Engineer: The target is the Activator of Hsp90 ATPase homolog 1-like protein from Chitinophaga: MSTPGKTTGHTASQGWEIGVRRTFALSPAAAWETLFSQPILGIWLDNEANIAFQKGDTYTTASGITVTVTSVTEVKVIRMKWQQKGQADTSTLQIRVIPAKDKTTISFHHEWLANGAERESMKTYWTHVLDAIGHTLKG

The starting minibinder is: GPLTLPPQIRNEESDEALEDYERYASLAAASGSPEFASLARAAREKLEALRRAGNELGPGTREENEEPRFRVPDAFSDFLAAFYLLEAAVDSQ

Predicted starting complex, target first:
């Protein structure tokens, strides 16, 4: 929770932005594979997703979210435009896997969100994805 | 020198990471441990590389900056990886 009187998560260079991250007992390659394979891919994108996640690739989910990959370094970082149905503006999603000794931190950072309400909504959304990853590892 | 990032790459995540790094670097210095000092120094070198990457961003639009901005996440990830080694070492004592 931000301190009263501050505009948390709003910068000139990134607009409304939020980052969430968590460390898992996975190698970086396994974390990357987990993010871009079912069932986790179906939780944050689509159960039917058929996209290679190469620069320039685009995909629209059944719910109307369109993603367009703008850059990728395999097993490190990917950035994509993210546009929800009915919105003229796009946000930018960044997913990173970061080695943490013998574990890996998965980080979601979402930039150029429309407003503070969307920022809080996306914080909840990506936190749910992190929770789901943790549950998958227990199973 | 100062442990701030150029405004063009600064955000809530990077501010929190810098605050955490400064705390752990201080613990490393107080410990007298050569291992912790070495890890703190390695992370500081990555932080300086990140600052340089950020300083290379021009004043362009969001779209014009997307390609060069991608190098910043790589540098930030390198900093975090180095910092996480320090964090793990200090936390395990």
């Amino acid at each position: 929770m931000s301190t009263p009187g501050k505009t948390t998560g709003h910068t000139a260079s990134q607009g409304w932005e939020i980052g969430v991250r968590r460390t898992f007992a996975l190698s970086p390659a396994a974390a990357w594979e987990t993010l871009f394979s079912q069932p986790i891919l179906g939780i944050w994108l689509d159960n039917e997703a058929n996209i290679a996640f190469q620069k320039g690739d685009t995909y629209t989910t059944a719910s109307g979210i369109t993603v367009t990959v703008t850059s990728v370094t395999e097993v490190k970082v990917i950035r994509m435009k993210w546009q929800q149905k009915g919105q003229a503006d796009t946000s930018t999603l960044q997913i990173r896997v970061i080695p943490a000794k013998d574990k890996t931190t998965i980080s979601f950072h979402h930039e150029w969100l429309a407003n503070g309400a969307e920022r809080e909504s996306m914080k909840t959304y990506w936190t749910h994805v992190l929770d789901a990853i943790g549950h998958t590892l227990k199973g | 020198g100062p442990l701030t990032l150029p405004p063009q790459i600064r955000n809530e995540e990077s501010d929190e990471a810098l605050e955490d790094y400064e705390r752990y670097a201080s613990l490393a210095a107080a410990s007298g441990s050569p291992e912790f000092a070495s890890l703190a120094r390695a992370a500081r070198e990555k932080l300086e590389a990140l600052r340089r990457a950020g300083n290379e961003l021009g004043p362009g639009t969001r779209e014009e900056n997307e390609e060069p901005r991608f190098r910043v996440p790589d540098a930030f990830s390198d900093f975090l990886a180095a910092f996480y080694l320090l964090e793990a070492a200090v936390d395990s004592q």

Analyst: Every structure and outcome here is computed, and none is confirmed by experiment.

Engineer: Could R69K give the binder a tighter hold on the target?

Analyst: No, the predicted hold is far looser. Arg69, in binder helix 3, only grazes target Ser13, Gln14 and Arg79, yet the lysine variant has no reliable bound position. The positive charge is retained, and such light contacts don't explain the loss. The starting design remains the current lead.

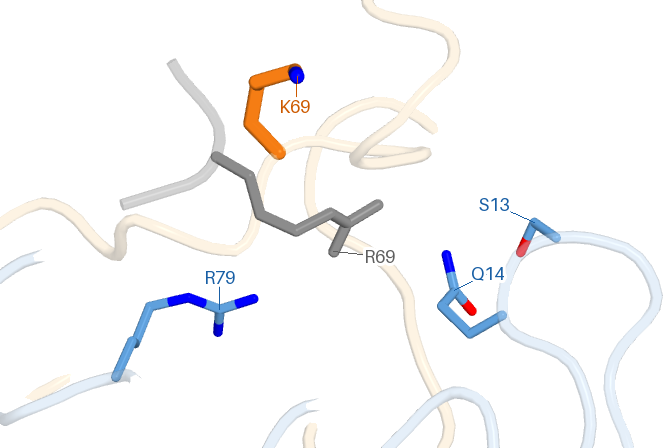
R69K is shown with the old side chain gray, the new one orange, and target Ser13, Gln14 and Arg79 blue. The close-ups each come from a single predicted structure, whose polar contacts are dashed; the text counts only contacts that most of the models share.

Engineer: What would you anticipate from R62L with L85I?

Analyst: A large predicted decline, with no dependable pose. In binder helix 3, Arg62 hydrogen-bonds to target Thr92 and the Thr90 backbone and rests against Trp112, while binder Leu85 just brushes target Lys101. A leucine side chain cannot make those hydrogen bonds, a plausible cause, though neither substitution is isolated.

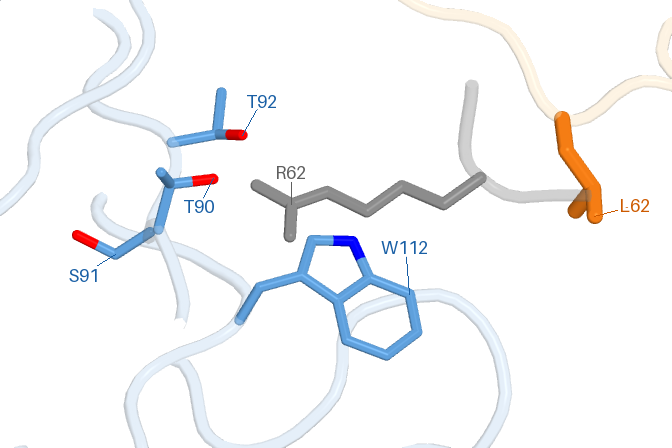
R62L is overlaid on the earlier pose beside target Thr90, Thr92 and Trp112.

Engineer: Would E13D bind less well than the current lead?

Analyst: Yes, it is predicted to bind far less well. Glu13, in binder helix 1, forms salt bridges with target Arg21 and Arg96, hydrogen-bonds to Ser107 and lies against His109. The variant cannot be placed with confidence. Aspartate keeps the charge but is one carbon shorter, suggesting that reach matters.

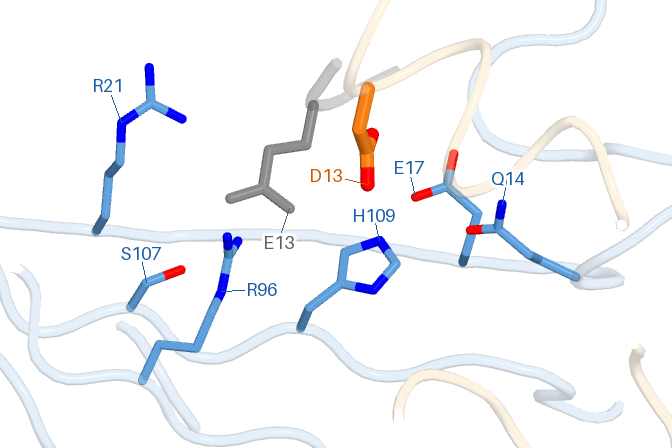
E13D is overlaid on the earlier pose near target Arg21, Arg96, Ser107 and His109.

Engineer: What is the expected affinity change for E13L?

Analyst: A large predicted decrease, again with an uncertain pose. Leucine offers hydrophobic bulk but cannot pair with the target's arginines. Together with the aspartate result, this suggests binder position 13 needs both charge and length.

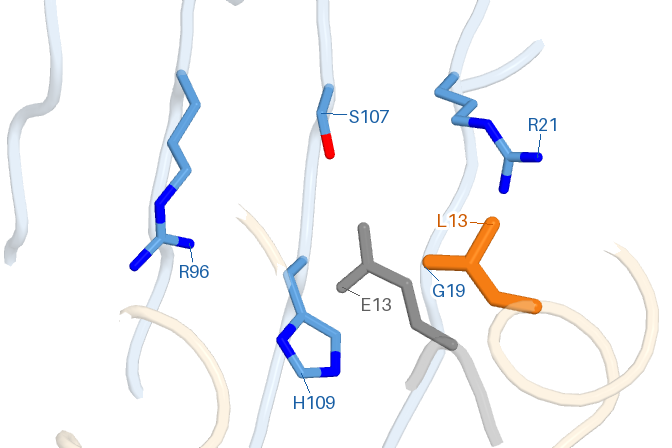
E13L is shown with target Arg21, Arg96, Ser107 and His109.

Engineer: Could F70Y with Y84Q tighten the hold?

Analyst: No, the modelled hold is far looser, and no clear pose emerges. In helix 3, binder Phe70 sits against target Ser71, Val72, Val77 and Arg79, and binder Tyr84 against target Ile98, Ala100 and Thr105. Adding a hydroxyl at one site or removing the ring at the other could disturb that packing.

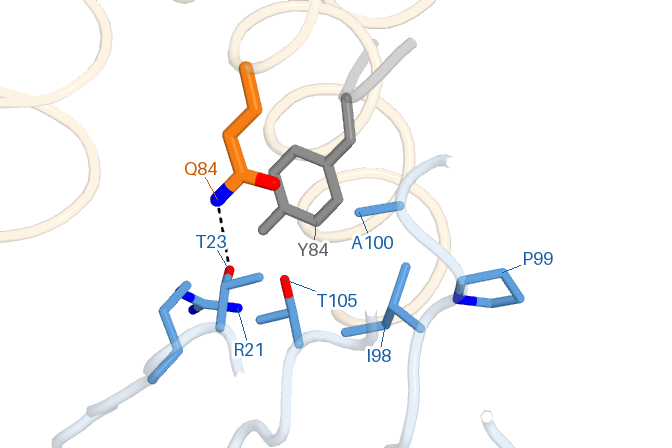
Y84Q is shown with target Ile98, Ala100 and Thr105.

Engineer: What would you anticipate from Y84Q alone?

Analyst: A large predicted decline, without a trustworthy pose. In this design, flexible, polar glutamine seems a poor match for the largely nonpolar patch around target Ile98 and Ala100. It is enough to cause a steep loss, so the effect of F70Y remains unknown.

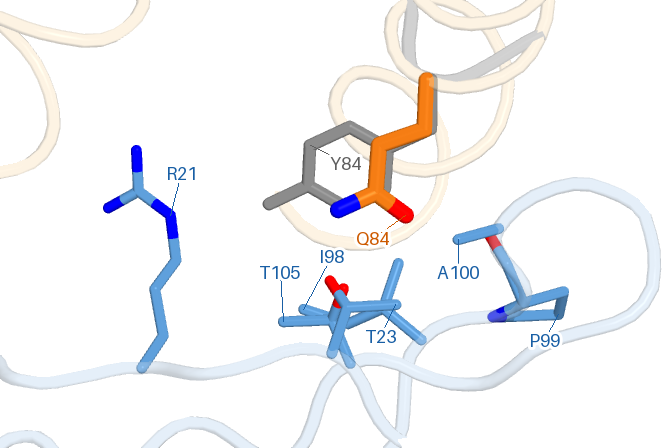
Y84Q is overlaid on the earlier pose near target Ile98, Ala100 and Thr105.

Engineer: Would F76Q bind less well than the current lead?

Analyst: Yes, far less well in the prediction. Binder Phe76, in helix 3, lies against target Arg96, while the variant has no settled placement. Aromatic rings can interact favorably with arginine's flat, charged group, and glutamine probably cannot replace that contact.

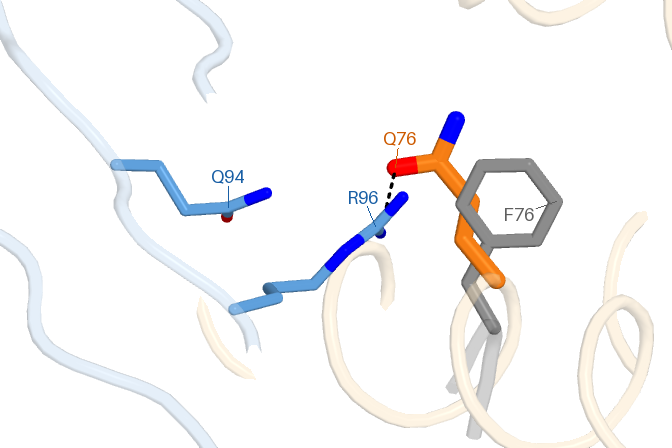
F76Q is shown with target Gln94 and Arg96.

Engineer: How is affinity expected to change with E67R?

Analyst: It is predicted to fall sharply. Binder Glu67, in helix 3, forms a salt bridge with target Lys55. Reversing the charge could turn attraction into repulsion, although the variant's pose is too uncertain to show this.

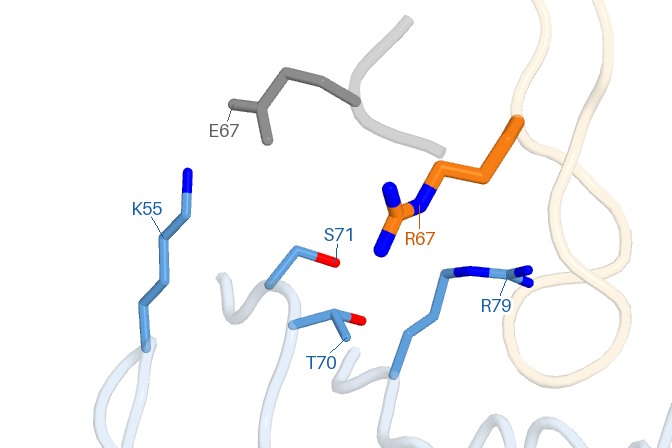
E67R is overlaid on the earlier pose near target Lys55 and Arg79.

Engineer: Could E12D with L80F give a tighter hold?

Analyst: No, a far looser one is predicted, with no reliable pose. In helix 1, binder Glu12 pairs with target Arg119 and makes a backbone hydrogen bond to target Glu17, despite their like charges. In helix 3, binder Leu80 touches target Ile98. Either a shorter acid or a bulkier ring might be responsible.

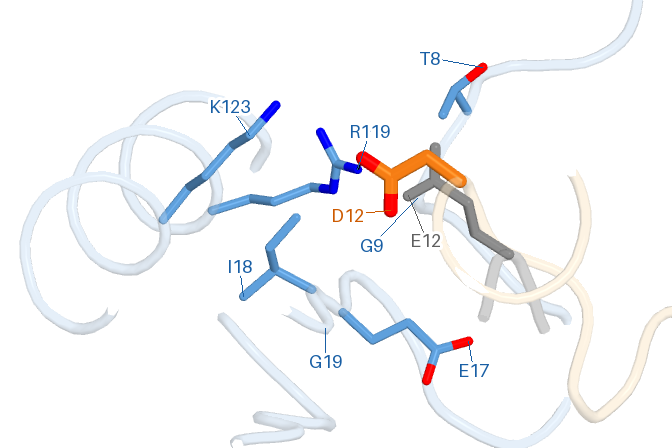
E12D is shown with target Glu17, Arg119 and Lys123.

Engineer: What would you anticipate from E12R with R69M?

Analyst: Essentially no change in predicted binding, so neither is kept. Binder Arg12 has no lasting contact, and binder Met69 only skims target Glu111. The pose shifts: binder Asn11 leaves target Gln14 and binder Glu13 loses its bridge to target Arg96. Binder Glu66 and Asp74 gain bridges to target Lys81 and Arg79 respectively, which may compensate.

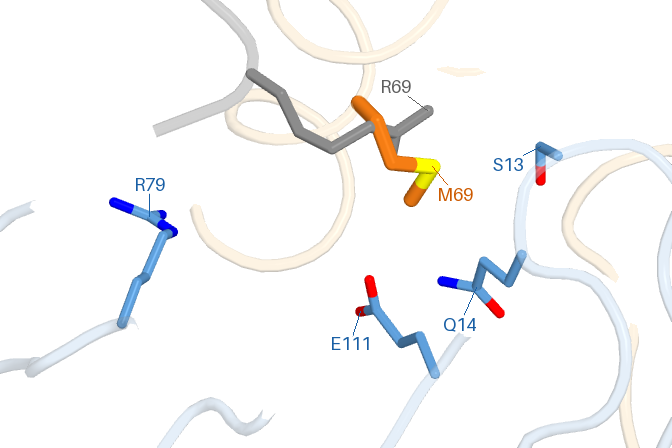
R69M is shown with target Ser13, Gln14, Arg79 and Glu111.

Engineer: Would E12Q with E67M bind less well?

Analyst: Yes, predicted binding is far weaker and the pose is unresolved. Both binder positions lose the charge behind their salt bridges, to target Arg119 and Lys55 respectively, but their effects cannot be separated. The starting design is still the current lead.

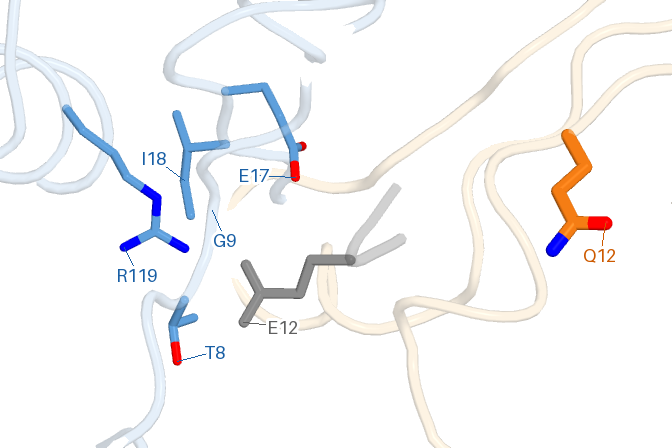
E12Q is overlaid on the earlier pose near target Glu17 and Arg119.

Engineer: What is the expected affinity change for R10Y?

Analyst: A predicted increase, making this the current lead. Arg10, in a binder loop, lightly touches target Thr11, Ser13 and Gln14, whereas the tyrosine settles against target Lys6. The pose shifts, with binder Asn11 switching its hydrogen bond from target Gln14 to Glu17 and binder Glu12 gaining a bridge to target Lys123. The benefit may come from that rearrangement rather than the ring itself.

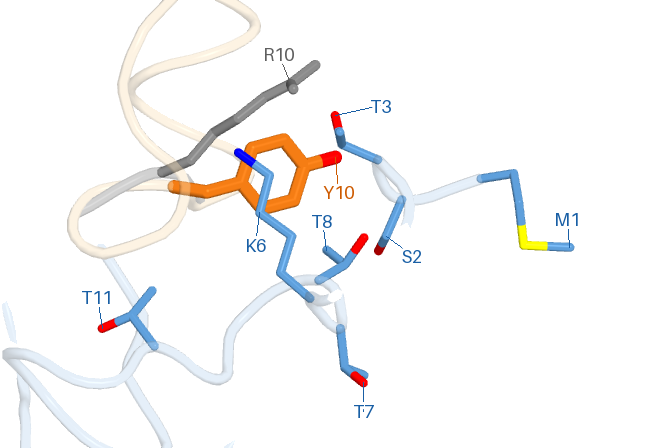
R10Y is shown near target Lys6 and Thr11, with the old binder overlaid on the new pose.

Engineer: Could P73D tighten the hold?

Analyst: Yes, the predicted hold is far tighter, and this becomes the current lead. Binder Pro73, in helix 3, rests against target Gln94. Aspartate keeps that contact and adds a hydrogen bond, despite the like charge of nearby target Glu111. Binder Glu67 also gains a bridge to target Arg79, and binder Arg69 engages target Ser13 and Gln14, though the recently gained bonds to target Glu17 and Lys123 disappear. The new polar contacts probably help, as may removing a proline from a helix.

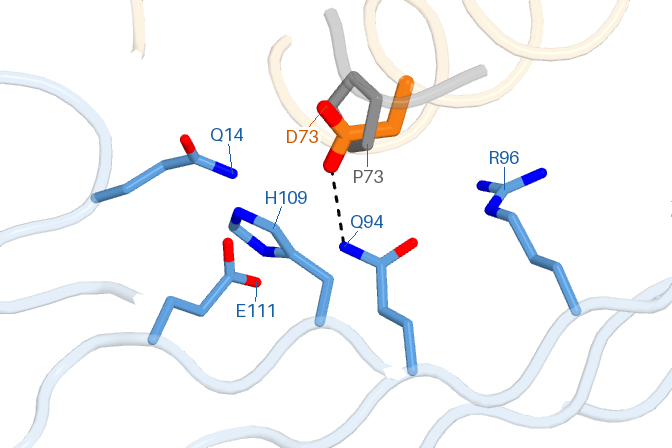
P73D is shown with target Gln94, Arg96 and Glu111.

Engineer: What would you anticipate from L57I with Y84A?

Analyst: Essentially no predicted change, so the current lead stays. In a binder loop, Ile57 sits against target Ser13, which leucine only grazed. Binder Tyr84 now hydrogen-bonds to target Arg21 and Thr105 besides its packing, and alanine retains only the contact with target Ala100. The ring is therefore dispensable in this combination. Binder Ile57, or a new bridge from binder Glu66 to target Lys81, may compensate, and the background also differs from that of Y84Q.

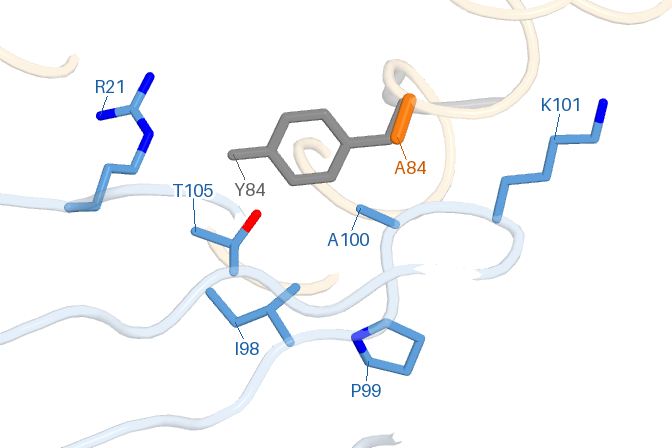
Y84A is shown with target Arg21, Ile98, Ala100 and Thr105.

Engineer: Would P68L bind less well than the current lead?

Analyst: No, it is predicted to bind about as well, and it isn't kept. Neither side chain at this helix 3 position steadily contacts the target, so removing a helical proline does not appear to help automatically.

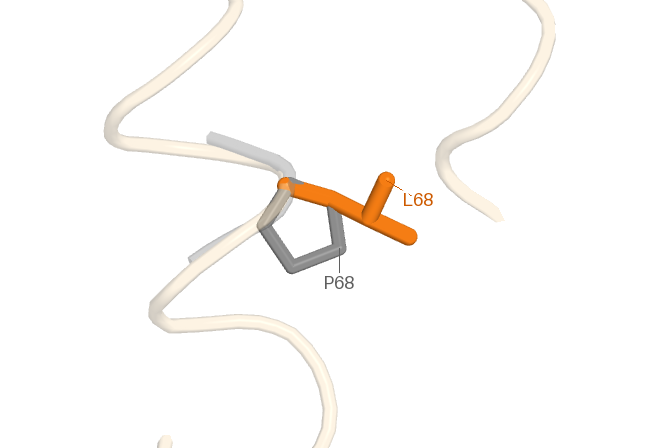
P68L is shown with no target residue close enough to draw.

Engineer: What affinity change is expected for Y10R with L85V?

Analyst: A predicted increase, and both are carried forward. Binder position 10 returns to arginine, trading packing against target Lys6 for a nearby like charge. Binder Val85 loses leucine's contact with target Lys101, and binder Asp15 and Ser77 lose bonds to target Lys6 and Arg96 respectively. These contacts don't explain the gain, and neither substitution can take sole credit.

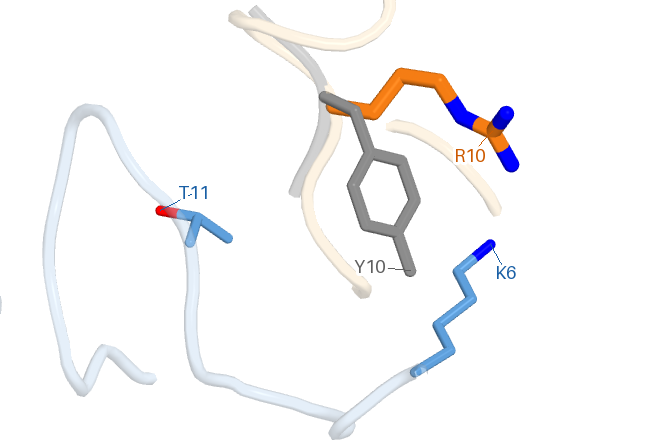
Y10R is shown with target Lys6 and Thr11.

Engineer: Which design is best overall?

Analyst: That last one, which differs from the start only by P73D and L85V and is predicted to bind far better, with a confidently modelled interface: GPLTLPPQIRNEESDEALEDYERYASLAAASGSPEFASLARAAREKLEALRRAGNELGPGTREENEEPRFRVDDAFSDFLAAFYVLEAAVDSQ

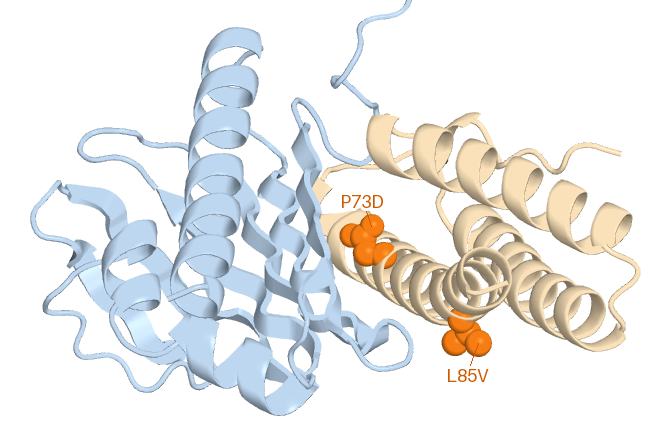
The final complex shows the target in pale blue and the binder in pale orange, with P73D and L85V as orange spheres.

Engineer: What does this target want from a binder?

Analyst: The predictions favor well-placed polar groups and aromatic packing along its strands. The clearest cases are a full-length glutamate at binder position 13 for target Arg21, and aspartate at binder position 73 to hydrogen-bond with target Gln94. In the best design, binder Glu12 and Glu67 also pair with target Arg119 and Arg79, binder Arg62 hydrogen-bonds to target Thr90 and Thr92, and binder Phe70, Leu80 and Tyr84 cover target Val77, Ile98 and Ala100 respectively.

Judging from the starting design, the predictions favor avoiding a shorter or nonpolar residue at binder position 13, a positive charge at 67, lysine at 69, and glutamine at 76 or 84. Positions 10, 12, 69 and 84 accept some changes in particular combinations, so each substitution needs judging in the design that carries it.